# Designing a minibinder for an Oscillospiraceae NIPSNAP family protein

Target sequence: MYELRIYHINPGKLDLVVQRFEQHTFHIFERLGIQVVDFWVDCSGDDTLYYIVKWADKAEMDEKWGLFVDDAEWKAAYADSEKDGETVHTIENHLMERLAGAPQNWA

Starting binder: SRRRYEALLAFLRERLPDATADELASGEGIDDDALRQAFLEAHEEGGFTKRDLAEFAERLEPAVKTLVYTTFFL

Predicted structure:
Amino acid sequence: MYELRIYHINPGKLDLVVQRFEQHTFHIFERLGIQVVDFWVDCSGDDTLYYIVKWADKAEMDEKWGLFVDDAEWKAAYADSEKDGETVHTIENHLMERLAGAPQNWA
Amino acid sequence: SRRRYEALLAFLRERLPDATADELASGEGIDDDALRQAFLEAHEEGGFTKRDLAEFAERLEPAVKTLVYTTFFL
Repeated sequence: MYELRIYHINPGKLDLVVQRFEQHTFHIFERLGIQVVDFWVDCSGDDTLYYIVKWADKAEMDEKWGLFVDDAEWKAAYADSEKDGETVHTIENHLMERLAGAPQNWA
Repeated sequence: SRRRYEALLAFLRERLPDATADELASGEGIDDDALRQAFLEAHEEGGFTKRDLAEFAERLEPAVKTLVYTTFFL
């Protein structure tokens, strides 16, 4: 099972969110065993961050997001990133499965 | 505050008229996408801030808290 996450970030705030990810979020994902496929930013200049998480099932997803929400390192990093105003406006999430028979076409 | 909490609860009940107060508190019996959409509408149309949403969710069951945080924060 895969989760596509799309961060709609307030204008001019993308660098603050990317910094939070680079300095904290990547490490927290590793520490909690959250398997990310990859991360992308929008090519058209919109302040938008994309990533895909691989989950075994909904139970793992719910458990690990619950742990992330309560993580002390994340809480402090998030508060710091928003000390001068809101960065993340909203986040889309979409639960997905690979198409049956789809080949692995990149690496 | 309590006034913002009650206003948000009223907003959510208007958008999810088939949900009881207990179902809203737990997230049980409500489709996750429908619940998320109601919170998105509260933020986008209802004038509720991310702080208002977080304060509301902190008083509810962990499933609702996680849903709000994954939609607006993390």

The structures and effects described here are all model predictions, untested by experiment.

## 1. D32M and L74H

Binder Asp32 forms a salt bridge with target Lys58. The binder's last residue, Leu74, lies against target Trp65, Phe68, Val69 and Trp74, and its backbone hydrogen-bonds to target Tyr7. How do D32M and L74H rate as a change to binding?

Very harmful, by prediction. The model cannot place the binder reliably. Losing a charge pair and putting polar histidine in a greasy pocket could both contribute. The starting binder remains the working design.

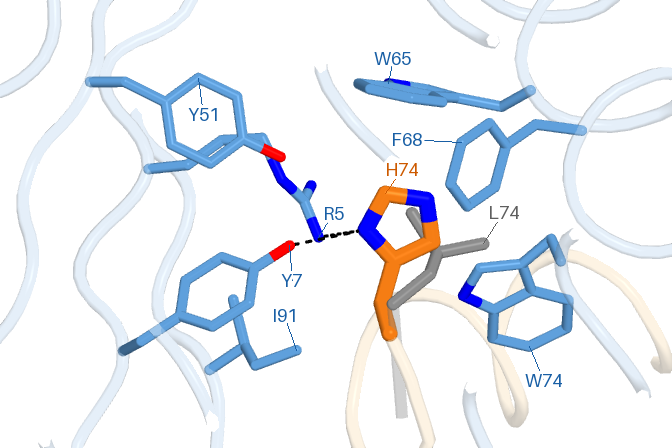
L74H near target Tyr7, Trp65, Phe68 and Trp74, with the old side chain gray, the new one orange and target residues blue. Here and below, any dashes link polar atoms that lie close in one sampled model; the text goes by what most predictions agree on, which may be fewer bonds.

## 2. K65R and T70L

Binder Lys65 touches target Val69 and pairs with target Asp70. Binder Thr70 rests against target Trp65, its backbone bonded to target Arg5. Do K65R and T70L weaken or strengthen the grip?

They are predicted to weaken it, and both are dropped. Leucine keeps threonine's contacts, while arginine keeps the salt bridge but leaves Val69. Arginine's broader tip may fit less well, though the two effects cannot be separated.

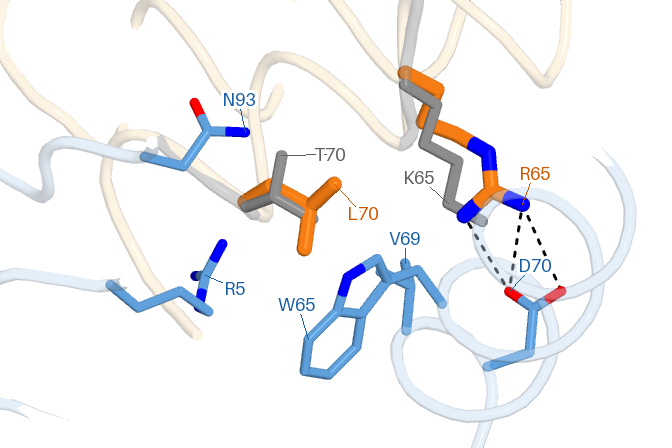
T70L and K65R with target Arg5, Trp65, Val69 and Asp70.

## 3. R36Y, E44D and K65E

Binder Arg36 hydrogen-bonds to target Asn93, Glu44 grazes target His89 and Thr90, and Lys65 pairs with target Asp70. What do R36Y, E44D and K65E mean for target engagement?

Probably much weaker engagement, with no dependable modelled complex. K65E would set one negative charge against another, and R36Y removes a flexible hydrogen-bond donor, so there are several suspects. None is kept.

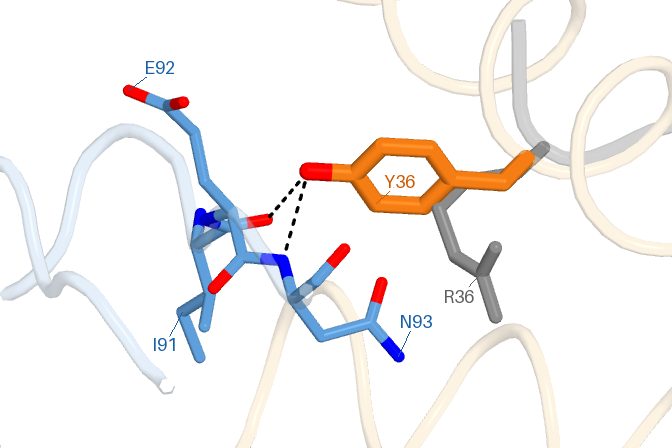
R36Y beside target Ile91, Glu92 and Asn93.

## 4. H43F, A63R and T70L

Binder His43 leans on target His89, Ala63 has no lasting target contact, and Thr70 meets target Arg5 and Trp65. Would H43F, A63R and T70L make the binder hold any differently?

Yes, more strongly, the model predicts, and this becomes the working design. Phe43 covers both His89 and Thr90 of the target, Leu70 retains the old contacts, and Arg63 finds no steady partner. Target Val69 now touches binder Thr66 instead of Lys65.

Broader nonpolar contact at position 43 is a plausible explanation. T70L has now appeared in both a loss and a gain, so its own contribution is unclear.

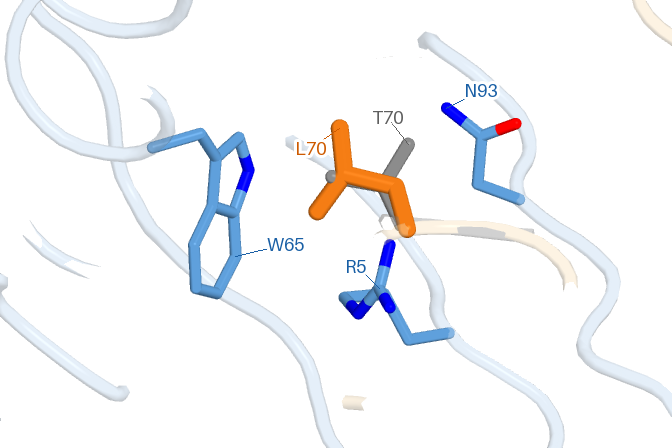
T70L among target Arg5, Trp65 and Asn93.

## 5. F43S and T66Y

Binder Phe43 covers target His89 and Thr90, and Thr66 sits against target Trp65 and Val69. How should F43S and T66Y be rated?

Most likely very harmful: the prediction gives no trustworthy binding arrangement. Serine would strip away the ring's contact surface, while tyrosine may be too large for threonine's place against the target helix. The working design stands.

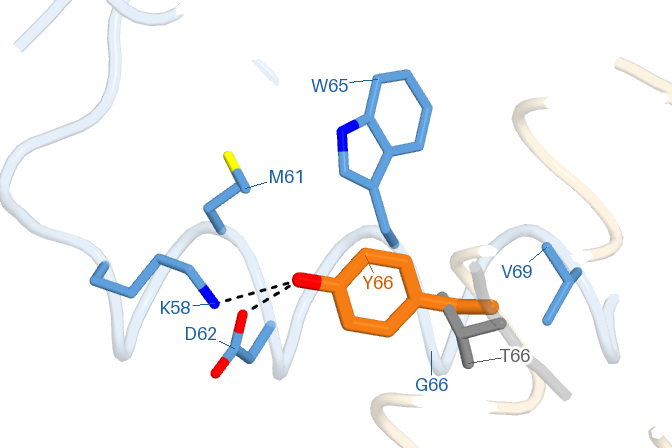
T66Y near target Asp62, Trp65, Gly66 and Val69.

## 6. K50R, K65R and L74P

Binder Lys50 hydrogen-bonds to target Tyr78 and the Val88 backbone, pairs with Glu82 and touches Glu86. Binder Lys65 pairs with target Asp70, and Leu74 occupies the aromatic pocket by target Tyr7. Do K50R, K65R and L74P tighten or loosen the grip?

They loosen it greatly in the model and are discarded. Arg50 trades target Tyr78 and Glu82 for His89 and a salt bridge with Glu86, while Arg65 retains its pairing. Pro74 shifts toward target Val88 and Ile91, losing the Tyr7 hydrogen bond and its contact with Trp65 and Phe68. Binder Phe72 also leaves target Thr90. Proline's constrained backbone may unseat the binder's end.

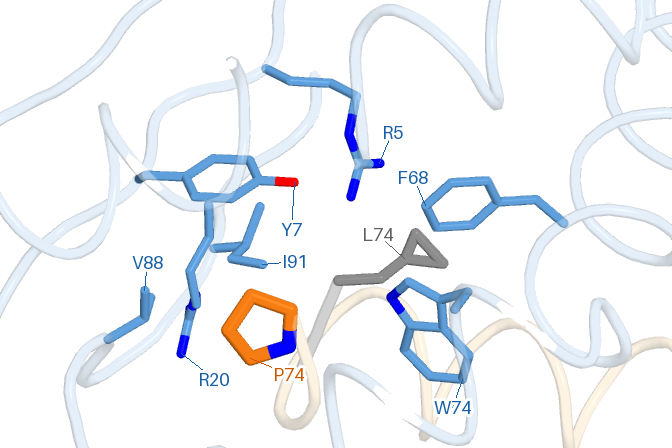
L74P with target Tyr7, Phe68, Trp74, Val88 and Ile91.

## 7. F43Y and E44D

Binder Phe43 lies over target His89 and Thr90, and Glu44 just brushes Thr90. What follows for engagement from F43Y and E44D?

Weaker engagement is predicted, so neither stays. Tyr43 keeps the ring contacts and adds a hydrogen bond to target His89, which binder Lys50 now also reaches. The shorter Asp44 loses touch with the target. The contacts do not readily explain the decline; an extra hydrogen bond need not repay the cost of taking polar groups out of water.

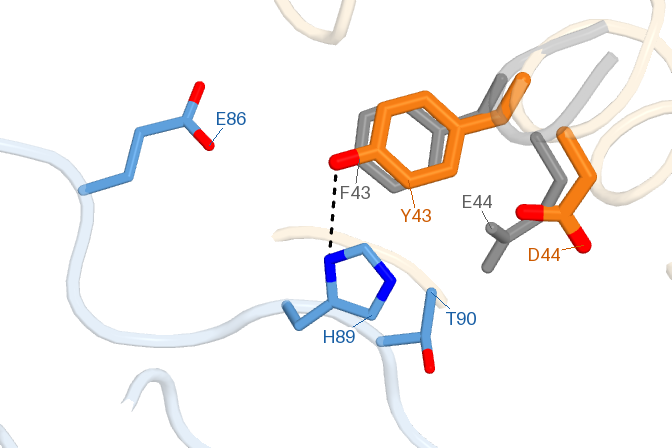
F43Y and E44D beside target Glu86, His89 and Thr90.

## 8. K50F, F73W and L74Y

Binder Lys50 makes polar contacts around target Glu82 and Val88, Phe73 meets target Trp74 and Tyr78, and Leu74 sits in the neighbouring pocket. Would K50F, F73W and L74Y alter binding?

Yes, it is expected to be far weaker, and the binder's position becomes uncertain. Phenylalanine cannot supply lysine's charge or hydrogen bonds, and enlarging adjacent terminal residues may crowd the pocket. All three are set aside.

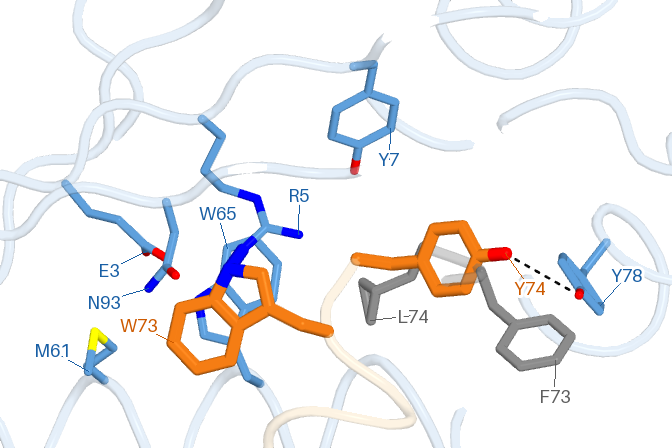
L74Y and F73W with target Arg5, Tyr7, Trp65 and Tyr78.

## 9. D32R, F72W and F73W

Binder Asp32 pairs with target Lys58, Phe72 rests against target Thr90, and Phe73 against target Trp74 and Tyr78. What rating do D32R, F72W and F73W earn?

A very harmful one, according to the model. Both tryptophans keep the old contacts, and Trp72 adds hydrogen bonds to target Tyr78 and the His89 backbone. Binder Arg36 also reaches the target's Ile91 backbone. Arg32, however, only skims target Lys58 and Asn93. The lost salt bridge or the added bulk may outweigh the new bonds. Nothing carries forward.

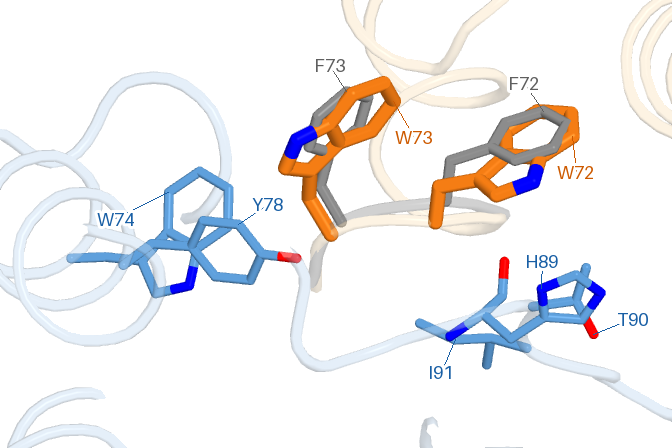
F72W and F73W near target Trp74, Tyr78, His89 and Thr90.

## 10. D32P, F43L and L74I

Binder Asp32 pairs with target Lys58, Phe43 covers target His89 and Thr90, and Leu74 contacts target Trp65, Phe68 and Trp74. Is the grip stronger or weaker with D32P, F43L and L74I?

Weaker, by prediction, so the working design is unchanged. Ile74 keeps leucine's contacts and adds target Val69, and binder Lys50 gains a salt bridge with target Glu86. But Pro32 has no steady partner and Leu43 hardly reaches the target. These losses on the binder's third helix seem the likelier cause.

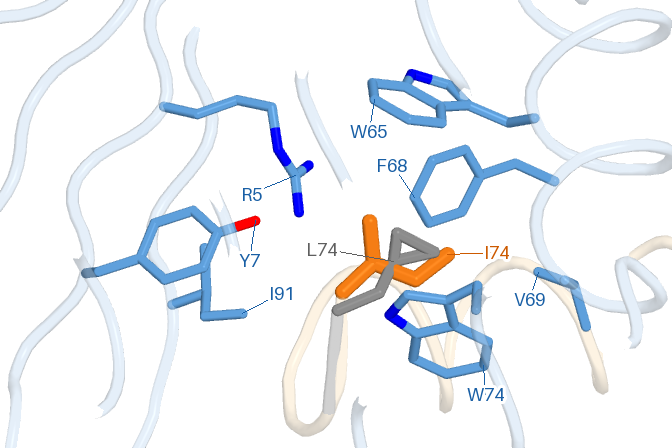
L74I among target Tyr7, Trp65, Phe68, Val69 and Trp74.

## 11. L40R and K50Q

Binder Leu40 touches target Thr90, while Lys50 engages target Tyr78, Glu82, Glu86 and Val88. How does engagement respond to L40R and K50Q?

It probably weakens in the model, and both are rejected. Arg40 exchanges its Thr90 contact for a hydrogen bond to the target's Ile91 backbone. Gln50 still touches target Glu86 and bonds to the Val88 and His89 backbone, but loses Tyr78 and Glu82. Neutral glutamine may suit this acidic loop less well, and the lost nonpolar contact may matter too.

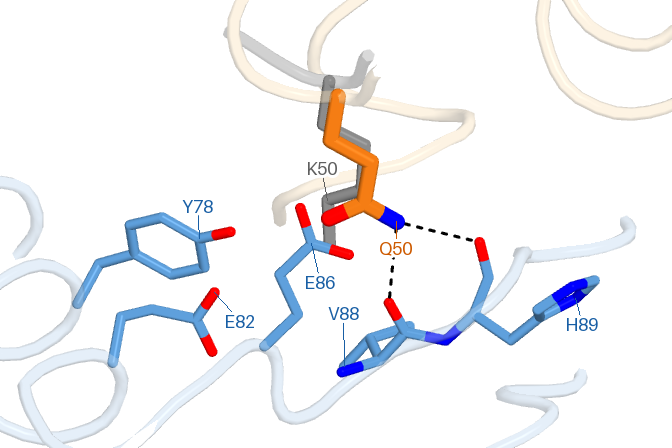
K50Q with target Tyr78, Glu82, Glu86, Val88 and His89.

## 12. F43Y, K65G and T71V

Binder Phe43 covers target His89 and Thr90, Lys65 pairs with target Asp70, and Thr71 bonds backbone to backbone with target Ile91. Would F43Y, K65G and T71V change how the binder holds?

Yes, the predicted hold is much weaker, with no convincing placement on the target. Glycine removes the salt bridge and tends to destabilize helices, though the other substitutions may share the blame. None is retained.

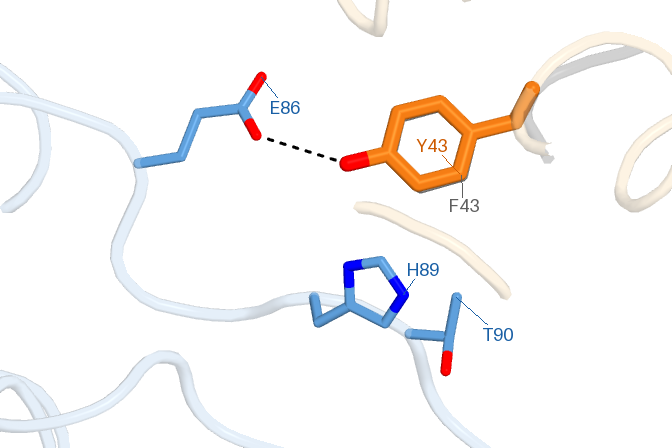
F43Y near target Glu86, His89 and Thr90.

## 13. L60Q and L74V

Binder Leu60 sits in a loop without a lasting target contact. Binder Leu74 touches target Trp65, Phe68 and Trp74, its backbone bonded to Tyr7. How do L60Q and L74V rate?

Beneficial, the model suggests, and they form the new working design. Val74 gives up target Trp65 but keeps Phe68, Trp74 and Tyr7, and its backbone gains a hydrogen bond to target Arg20. The smaller side chain may let the chain's negatively charged end settle near that arginine. Gln60 stays clear of the target, although an indirect effect remains possible.

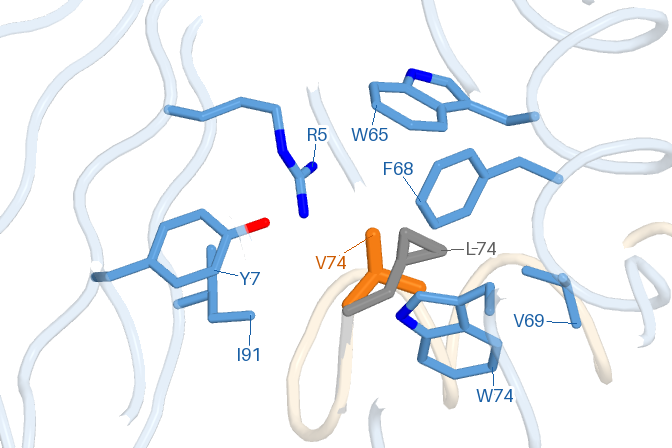
L74V among target Tyr7, Trp65, Phe68 and Trp74.

## 14. L40M, K50L and V74Y

Binder Leu40 touches target Thr90. Lys50 now lies along target Glu86 and His89, bonding to the Val88 and His89 backbone, and Val74 is held by target Tyr7, Arg20, Phe68 and Trp74. Do L40M, K50L and V74Y help or hurt the grip?

They are predicted to hurt it and are dropped. Met40 loses steady contact, and Leu50 merely grazes target Glu86. Tyr74 gains target Val69 and Tyr78, and its backbone swaps Arg20 for Arg5. Binder Phe43 also leaves target His89 and Thr90, so the broader pocket contact seems not to compensate for losses along the target strand.

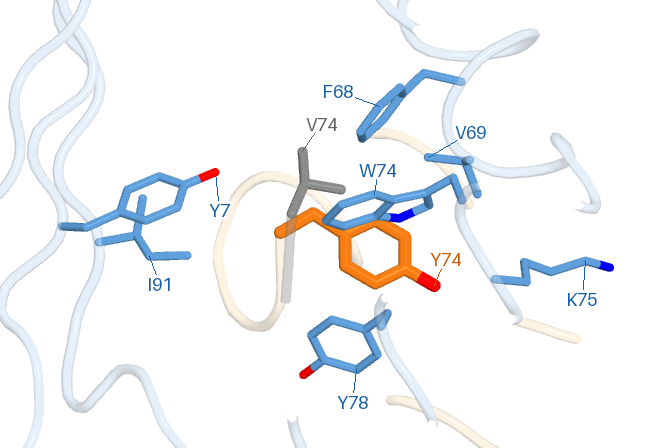
V74Y with target Tyr7, Phe68, Val69, Trp74 and Tyr78.

## 15. K65N and V74F

Binder Lys65 pairs with target Asp70, and Val74 nestles against target Phe68 and Trp74, its backbone bonded to Tyr7 and Arg20. What is the consequence of K65N and V74F for engagement?

Much weaker computed engagement, so neither is kept. Asn65 loses the salt bridge and scarcely reaches target Val69. Phe74 adds contact with target Trp65 but forfeits the Arg20 bond. Each removes a polar anchor, which may explain the fall.

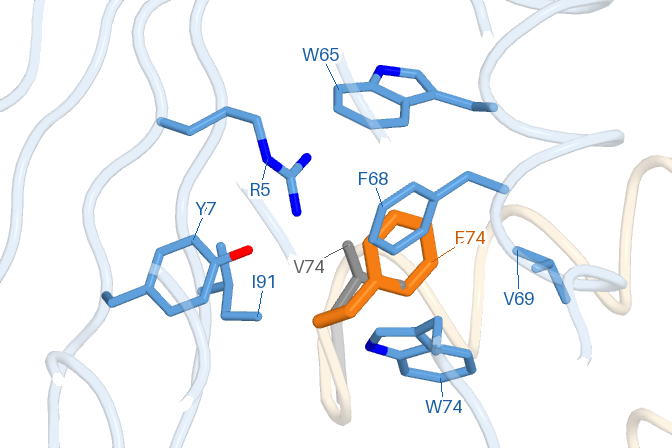
V74F among target Tyr7, Trp65, Phe68 and Trp74.

## 16. F43Y, E44H and V74W

Binder Phe43 covers target His89 and Thr90, Glu44 brushes the same residues, and Val74 sits by target Phe68 and Trp74. Would binding differ with F43Y, E44H and V74W?

Yes, it is predicted to be far weaker, and the model finds no credible complex. Tryptophan may overfill the pocket, but F43Y has also appeared only in losing rounds. The working design stays.

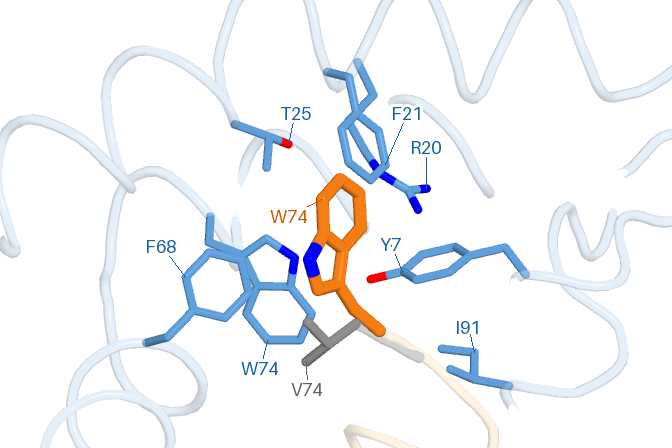
V74W near target Tyr7, Arg20, Phe21, Phe68 and Trp74.

## 17. D32Q, R36T and F73L

Binder Asp32 pairs with target Lys58, though it also lies near the like-charged Asp62. Binder Arg36 bonds to target Asn93, and Phe73 meets target Trp74 and Tyr78. How would you rate D32Q, R36T and F73L?

Harmful, most likely, in the model, and they are not adopted. Leu73 keeps both aromatic neighbours, but Gln32 only skims target Lys58 and Thr36 has no steady partner. Binder Arg63 also comes close to Lys58, positive beside positive. The lost polar links are the likelier explanation.

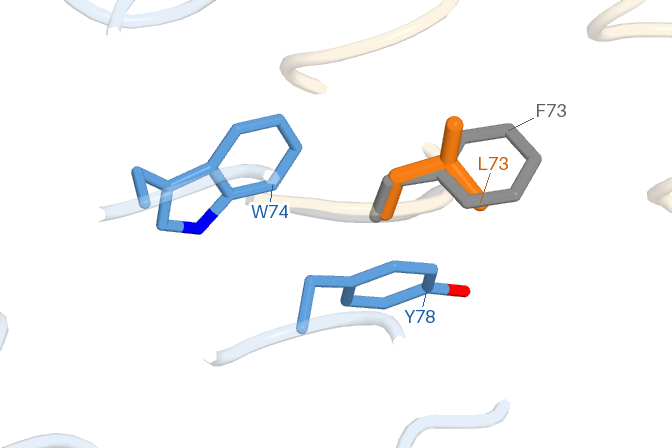
F73L against target Trp74 and Tyr78.

## 18. K50R, Y69K and F72Y

Binder Lys50 holds the target's backbone at Val88 and His89, Tyr69 lies against target Val69 and Trp74, and Phe72 against target Thr90. Do K50R, Y69K and F72Y strengthen or weaken the grip?

They weaken it sharply by prediction, leaving the binder without a well-defined position. Y69K puts a charge where a ring covered nonpolar surface, and the other changes may disturb a close fit. All are discarded.

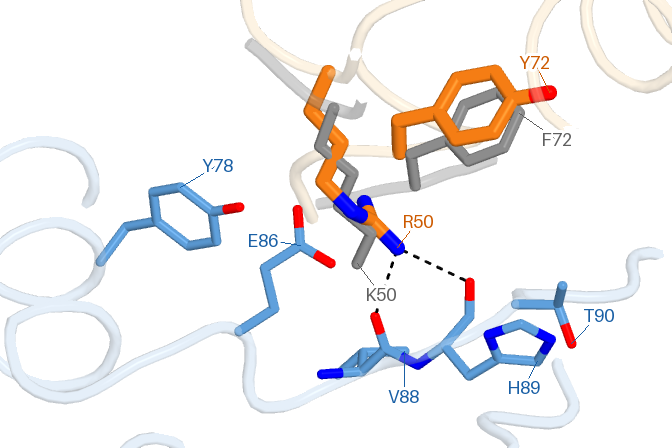
K50R and F72Y with target Tyr78, Glu86, Val88, His89 and Thr90.

## The resulting design

The best design overall comes from round 13 and carries H43F, L60Q, A63R, T70L and L74V. Its interface is modelled confidently, and it is predicted to bind far better than the starting binder.

Final binder: SRRRYEALLAFLRERLPDATADELASGEGIDDDALRQAFLEAFEEGGFTKRDLAEFAERQEPRVKTLVYLTFFV

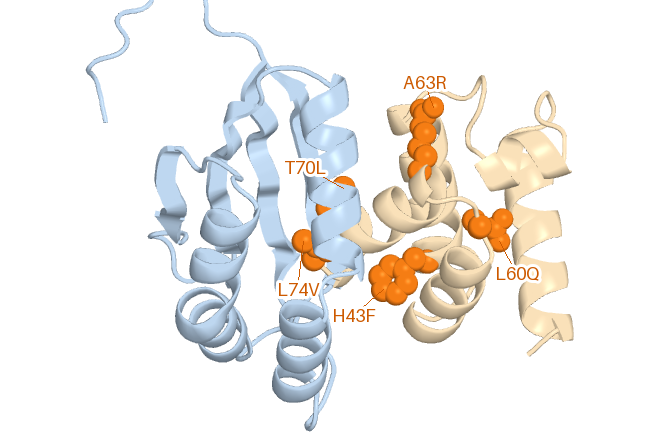
The whole final complex, with the target pale blue, the binder pale orange and side chains that differ from the start as orange spheres.

## What this target wants from a binder

Every round combines substitutions, so these preferences are inferences. The predictions favor a compact nonpolar residue at the binder's end: Val74 fits by target Phe68 and Trp74 while its backbone reaches Tyr7 and Arg20. Around it, binder Thr66, Tyr69, Leu70 and Phe73 cover the target surface formed by Trp65, Val69, Trp74 and Tyr78, and the backbone at binder positions 70 and 71 bonds to target Arg5 and Ile91.

Along the target strand at His89 and Thr90, they favor nonpolar side chains: binder Leu40, Phe43 and Phe72. They also favor keeping the polar anchors, with binder Asp32 facing target Lys58, Arg36 facing Asn93, Lys50 by Glu86 and the nearby backbone, and Lys65 facing Asp70.

The predictions disfavor rings at binder position 74, larger aromatics at 72 and 73, tyrosine or smaller residues in place of Phe43, and replacing either anchoring lysine, even with arginine. Added contacts appear in several losing designs, so they are a poor reason to give up an existing anchor.